# Nanobody variants against glycine cleavage system H protein

The target was the bacterial glycine cleavage system H protein.

Target sequence: MKFTDSHEWIEIESNQTGIVGVSIFAQKELGDVVYVELPTIGKQVNEGQEVAVLESTKAAADVYSPVSGTIIAVNEMLNKAPELINQSPEKDGWIFKIGLSNPAELDLLMDSTEYQAMLNGA

Starting nanobody, numbered sequentially along the chain: EVQLVESGGGLVQPGRSLTLSCAASGSTLSGYYVGWYRQAPGKQRELVAAIVAEYPRYADSVKGRFTISRDNAKNSIYLQMNSLRPEDTALYYCARPGDSNGGKRYWGQGTQVTVSS

Modelled complex:
């Protein structure tokens, strides 16, 4: 699992496909999620581009793509149960899947140790 | 307010070296994921080097030539650029993460690096 500086995670499946969500830290900061604006399947995105929006009782937050690629799936359960992002942020609360166009971008992301160091220093 | 100011850019011949500096005010850089990005004309901005705590990372195109470092006492990060090539020509920015979830990164104004014979 790799992490961004904006608190997204990506887990690589096979065939250069990644699953993306927000970290445990991100959902704690955001609060109870009540709505998720999911991306359109087939959309091409660049690393760092806004892909989805999480709306909580306190605020709205953009979800940025960790990598460049094409959106290949969305978690449609979030339409009925957006609280999955709070309950299981790093597993069942995944938001979208992306087909990577530039796998080298993964090498610029943080591993768990580096991400934890960022959280502890901030 | 958080401000980032880059310096050290210039015109150099291929194979030469430059050191870029980024000084921060309004926030410490310690503990944050901070990085150097570059944007060549007509291209998208790309991350070339970053550091969090003592963990640096580099884009493949600059590995072995560029070194990122941080001086917490001066609240600054540096990019040592060796063996410069014409394709390294770009506007170089430093950046720090935003303060909140979904917050935009803080960017400097950039410093120009031009590598030409």

All structures and outcomes came from computer prediction, and none was confirmed by experiment.

## Round 1

Y55→V in CDR2 sent computed binding sharply down. The tyrosine had rested against target E114, and with valine the nanobody could not be placed reliably. A short, nonpolar side chain probably had little to offer this glutamate. The starting design remained the incumbent.

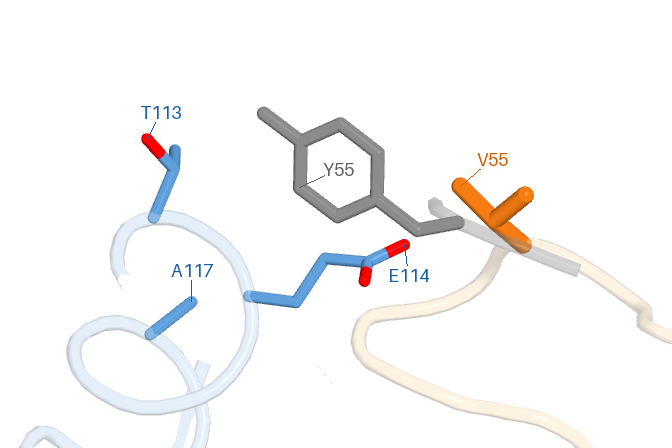
Y55→V near target T113, E114 and A117, with the old side chain gray, the new one orange and target residues blue. Dashes in these pictures mark polar contacts in a single prediction; some don't hold up in repeat predictions, and the text doesn't count them.

## Round 2

With V52→Y and A53→L in CDR2 and K104→I in CDR3, computed binding fell steeply. V52 had packed against target M110 and M118, while A53 and K104 only grazed target A117 and Y64, respectively. The rejected variant had no dependable binding position. Bulkier CDR2 residues may have crowded the target helix, but no mutation was isolated.

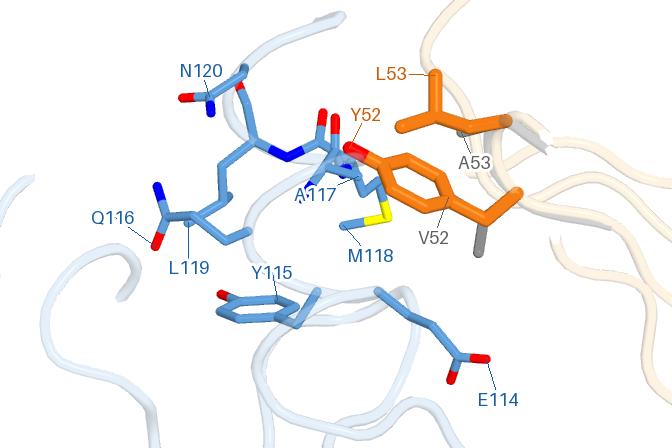
V52→Y and A53→L, overlaid on the earlier pose, near target E114, A117 and M118.

## Round 3

Computed binding dropped far below the incumbent's after R57→G in CDR2. The arginine had hydrogen-bonded to the backbone of target L108 and L109, lain against L108 and formed a salt bridge with E114. Glycine has no side chain to do this, which likely explained why no convincing complex emerged.

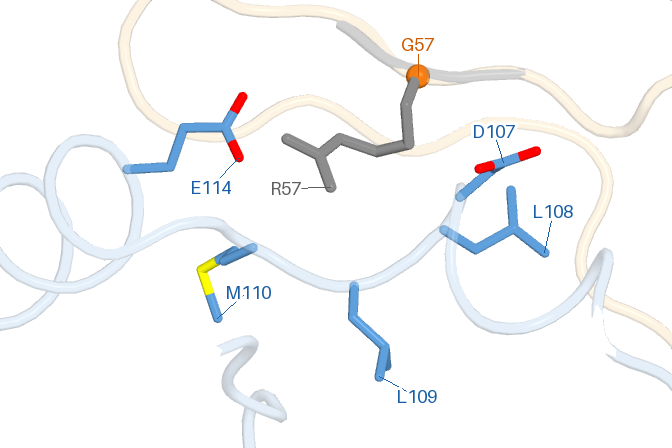
R57→G, overlaid on the earlier pose, near target L108, L109 and E114.

## Round 4

The CDR3 pair N101→V and G102→P raised computed binding and entered the incumbent. N101 had touched target A26 and hydrogen-bonded to its backbone, whereas valine packed across target H7, F25, A26 and E29. Proline gave up the glycine's backbone hydrogen bond to target Y64 and made only glancing contacts. Broader nonpolar packing plausibly outweighed the lost bonds, though proline may also have stiffened the loop.

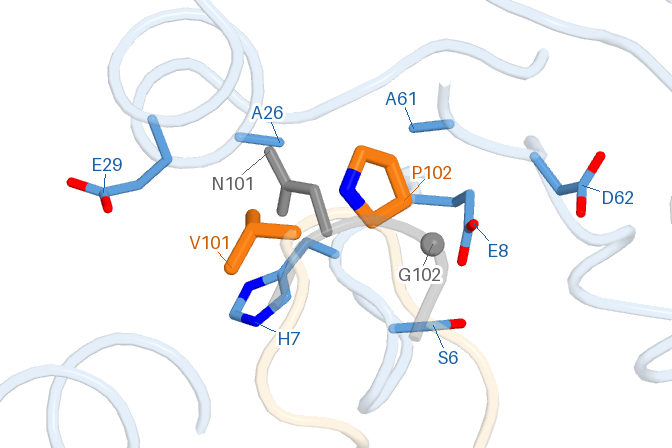
N101→V and G102→P among target H7, A26, E29, A61 and D62.

## Round 5

V101→R in CDR3 lowered computed binding and was dropped. The valine's packing on target H7, F25, A26 and E29 shrank to a light touch on E29, and binder Y32 lost contact with target A122. Despite the nearby glutamate, this patch seemed to prefer compact packing to a positive charge.

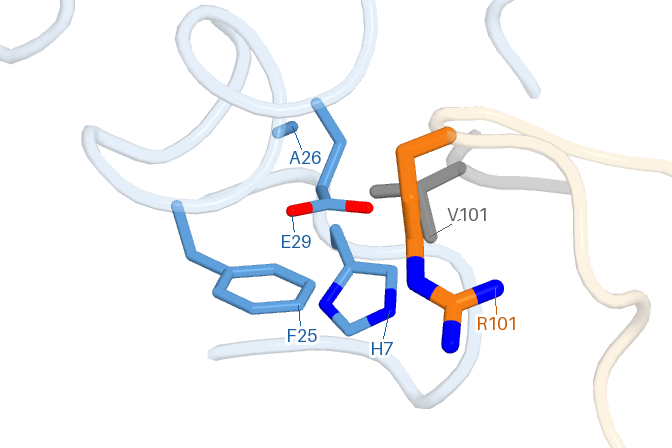
V101→R beside target H7, F25, A26 and E29.

## Round 6

Computed binding went up with R105→K in CDR3, which was kept. Arginine had formed salt bridges with target D5 and E47, and lysine retained only the D5 bridge. Elsewhere, binder K63 paired with target D107, and binder P102 settled against target A59 and A60. Binder V52 and V101 lost packing on target M118 and F25, respectively, and binder R57 lost its hydrogen bond to target L108. The benefit may have come from this wider rearrangement.

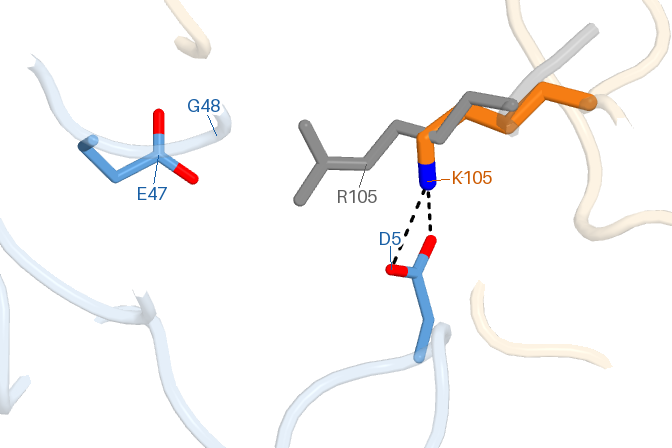
R105→K near target D5, E47 and G48.

## Round 7

R57→Y in CDR2 cut computed binding heavily, so the incumbent stood. Arginine had engaged target L108, the L109 backbone and E114, while the tyrosine variant's placement was uncertain. Aromatic bulk apparently could not replace a flexible, positively charged hydrogen-bond donor.

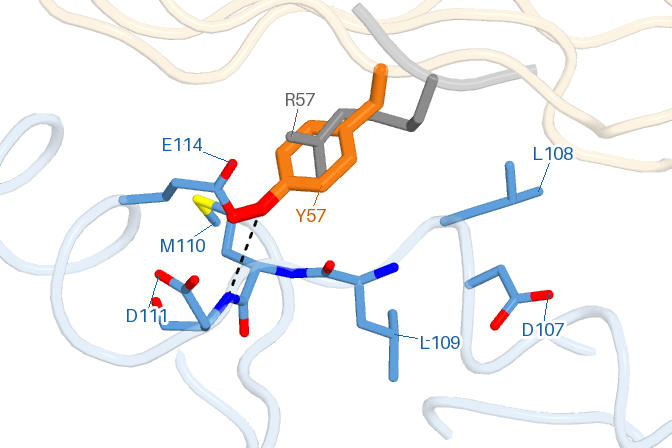
R57→Y beside target L108, L109 and E114.

## Round 8

After Y58→F in CDR2, computed binding rose, giving a new incumbent. Both rings merely brushed target L108, so direct contacts did not explain the gain. Neighboring binder R57 gained packing on target D107, suggesting an indirect effect of removing the hydroxyl.

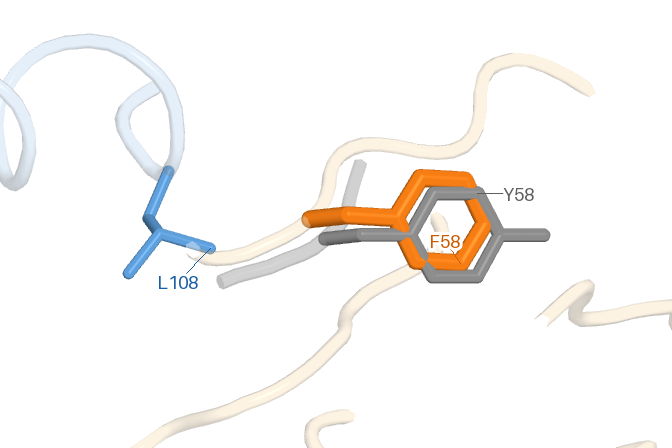
Y58→F next to target L108.

## Round 9

Together, S30→L in CDR1, Y55→N in CDR2 and P102→V in CDR3 moved computed binding up, and all were carried forward. Y55 by then only skimmed target E114, whereas asparagine hydrogen-bonded to it, a natural pairing of amide and carboxylate. Position 30 still only grazed target G121. V102 kept the proline's packing on target A61 but not A59 or A60, and binder V101 gained target L30. The hydrogen bond may have helped, but the contributions could not be separated.

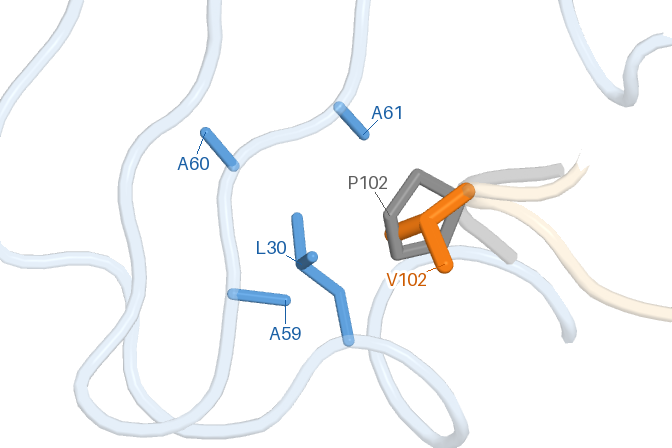
P102→V near target L30, A59, A60 and A61.

## Round 10

V52→R and F58→L in CDR2, with V101→E in CDR3, drove computed binding far down and were discarded. No reliable complex was predicted. V52 had packed on target M110 and E114, V101 had covered the patch around target F25, and F58 had made little contact. Putting charges at the valine packing sites was a plausible cause.

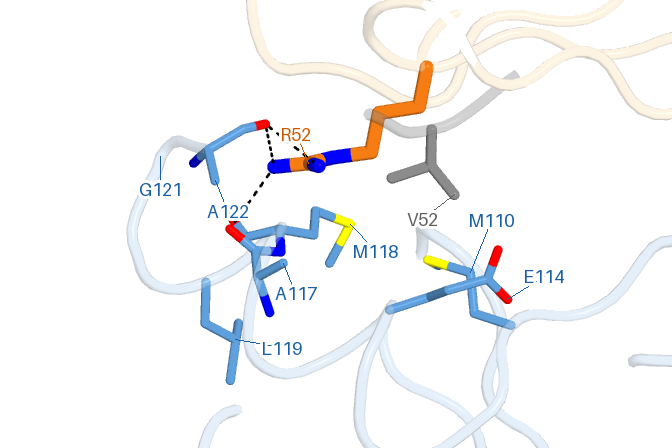
V52→R near target M110, E114 and M118.

## Round 11

Computed binding declined when V101→N and K105→R restored the starting residues at these CDR3 positions, and the incumbent stayed. Arginine preserved the salt bridge to target D5, but asparagine traded the valine's broad packing for a faint contact with target E29. That loss probably mattered, although round 6 suggested that arginine also carried a cost.

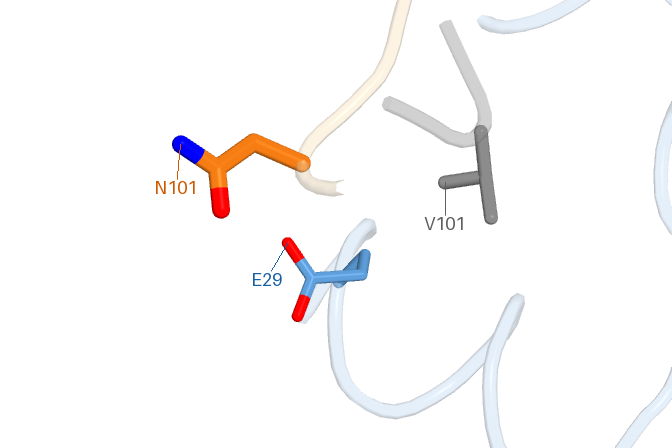
V101→N near target E29, with the old binder overlaid on the new pose.

## Round 12

F58→V in CDR2 left computed binding essentially level, and the incumbent kept phenylalanine. Either residue only brushed target L108. Target D107 lost its packing with binder R57 and its salt bridge with binder K63, but was also no longer close to the like charge of binder D60. These effects may have cancelled.

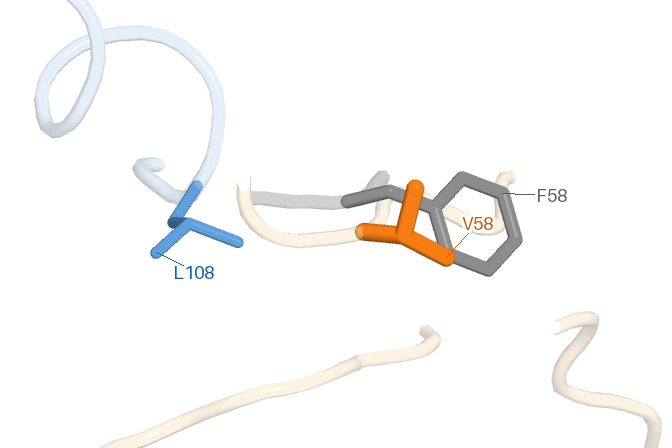
F58→V next to target L108.

## Round 13

G31→L in CDR1 and N55→R in CDR2 brought a large fall in computed binding, and neither was kept. Glycine had lightly touched target M118, G121 and A122, while leucine found no lasting contact. Arginine lost the asparagine's hydrogen bond and scarcely met target E114, despite its opposite charge. Either larger side chain might have disturbed the fit along this helix.

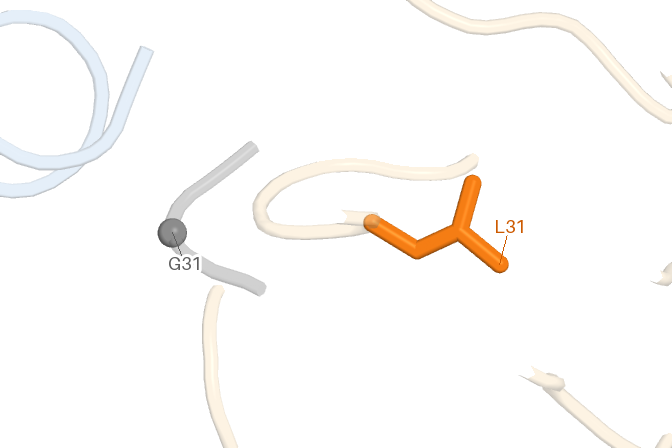
G31→L, with the old binder overlaid on the new pose and no target residue near enough to draw.

## Round 14

Computed binding plunged with N55→Y and R57→V in CDR2 plus P97→S in CDR3, leaving the incumbent unchanged. N55 and R57 had both bonded to target E114, and P97 had rested on target D5. The variant could not be positioned with confidence. Given rounds 3 and 7, losing the arginine may have been enough.

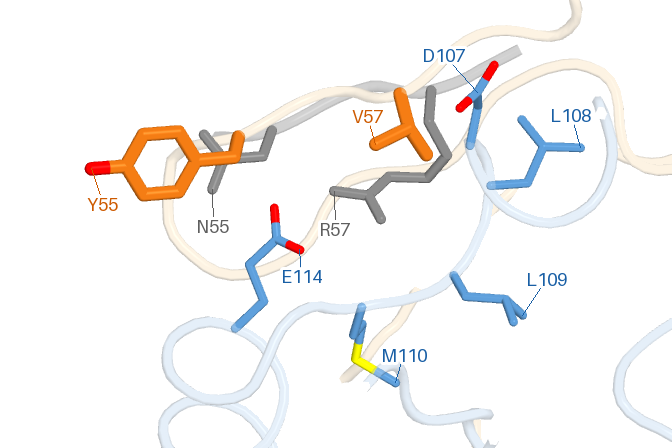
R57→V and N55→Y near target D107, L108, L109 and E114.

## Round 15

R57→E in CDR2, combined with V102→I and K104→Q in CDR3, pushed computed binding steeply down and was rejected. V102 had packed on target A61, and K104 had formed a salt bridge with target D62. The new arrangement was unresolved, but glutamate at 57 would likely be repelled by target D107 and E114, and neutral glutamine could not keep the lysine's bridge.

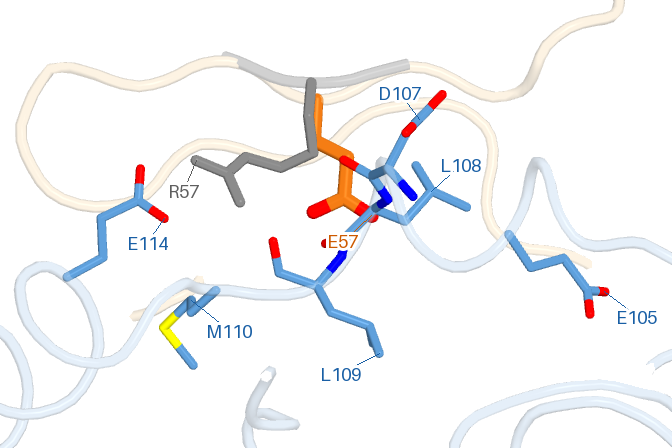
R57→E, overlaid on the earlier pose, near target D107, L108 and E114.

## Round 16

Under G31→S in CDR1, R57→I in CDR2 and V101→N in CDR3, computed binding sank far below the incumbent's. No trustworthy pose remained. G31 had made only faint contacts, so the likelier causes were losing the arginine's bonds to target L109 and E114 and the valine's packing around target F25.

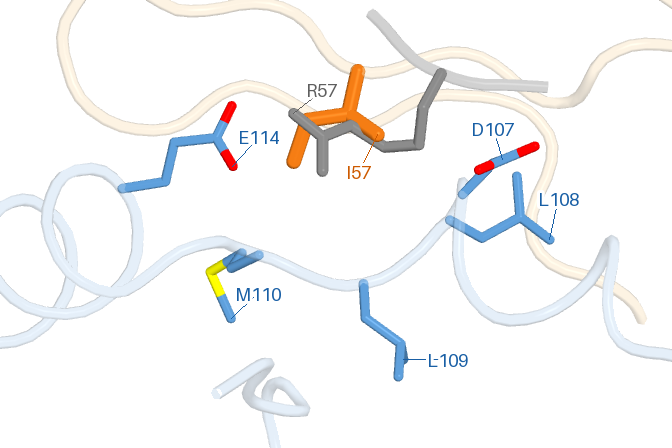
R57→I beside target D107, L108, L109 and E114.

## The final design

The round 9 incumbent was the best overall, with computed binding far above the start and a confidently predicted interface. It carried S30→L, Y55→N, Y58→F, N101→V, G102→V and R105→K.

Final sequence: EVQLVESGGGLVQPGRSLTLSCAASGSTLLGYYVGWYRQAPGKQRELVAAIVAENPRFADSVKGRFTISRDNAKNSIYLQMNSLRPEDTALYYCARPGDSVVGKKYWGQGTQVTVSS

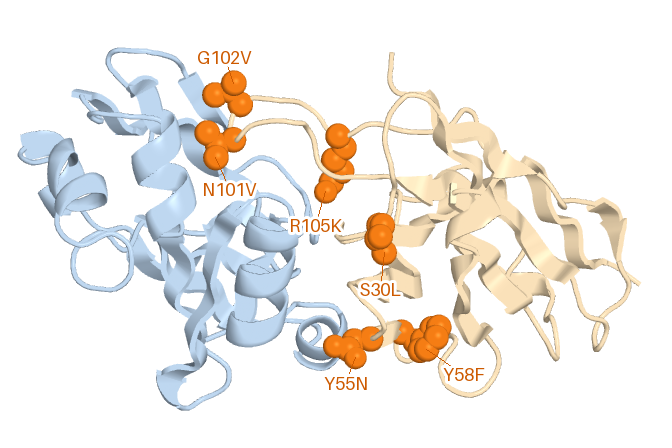
The final complex, with the target pale blue, the binder pale orange and side chains that differ from the start as orange spheres.

## What the predictions favored

Around target residues 107 to 114, the predictions favored arginine at binder position 57, combining packing, backbone hydrogen bonding and a salt bridge to target E114. Every variant lacking it lost much computed binding. Nearby, binder Y33, L47 and V52 covered target L108 and M110, binder N55 offered an amide to target E114, and binder K63 paired with target D107. Position 58 did better with phenylalanine than tyrosine, and valine served about as well as phenylalanine.

In CDR3, the preferred design put compact, nonpolar V101 against target H7 and the F25 to L30 helix, with V102 on target A61. Its K104 and K105 met target D62 and D5, and lysine outperformed arginine at 105.

The predictions argued against replacing binder R57, placing valine at 55, or putting charged or polar residues at 101. Bulky residues at 31 or 52 and arginine at 55 also looked unfavorable, though they were tested only alongside other mutations.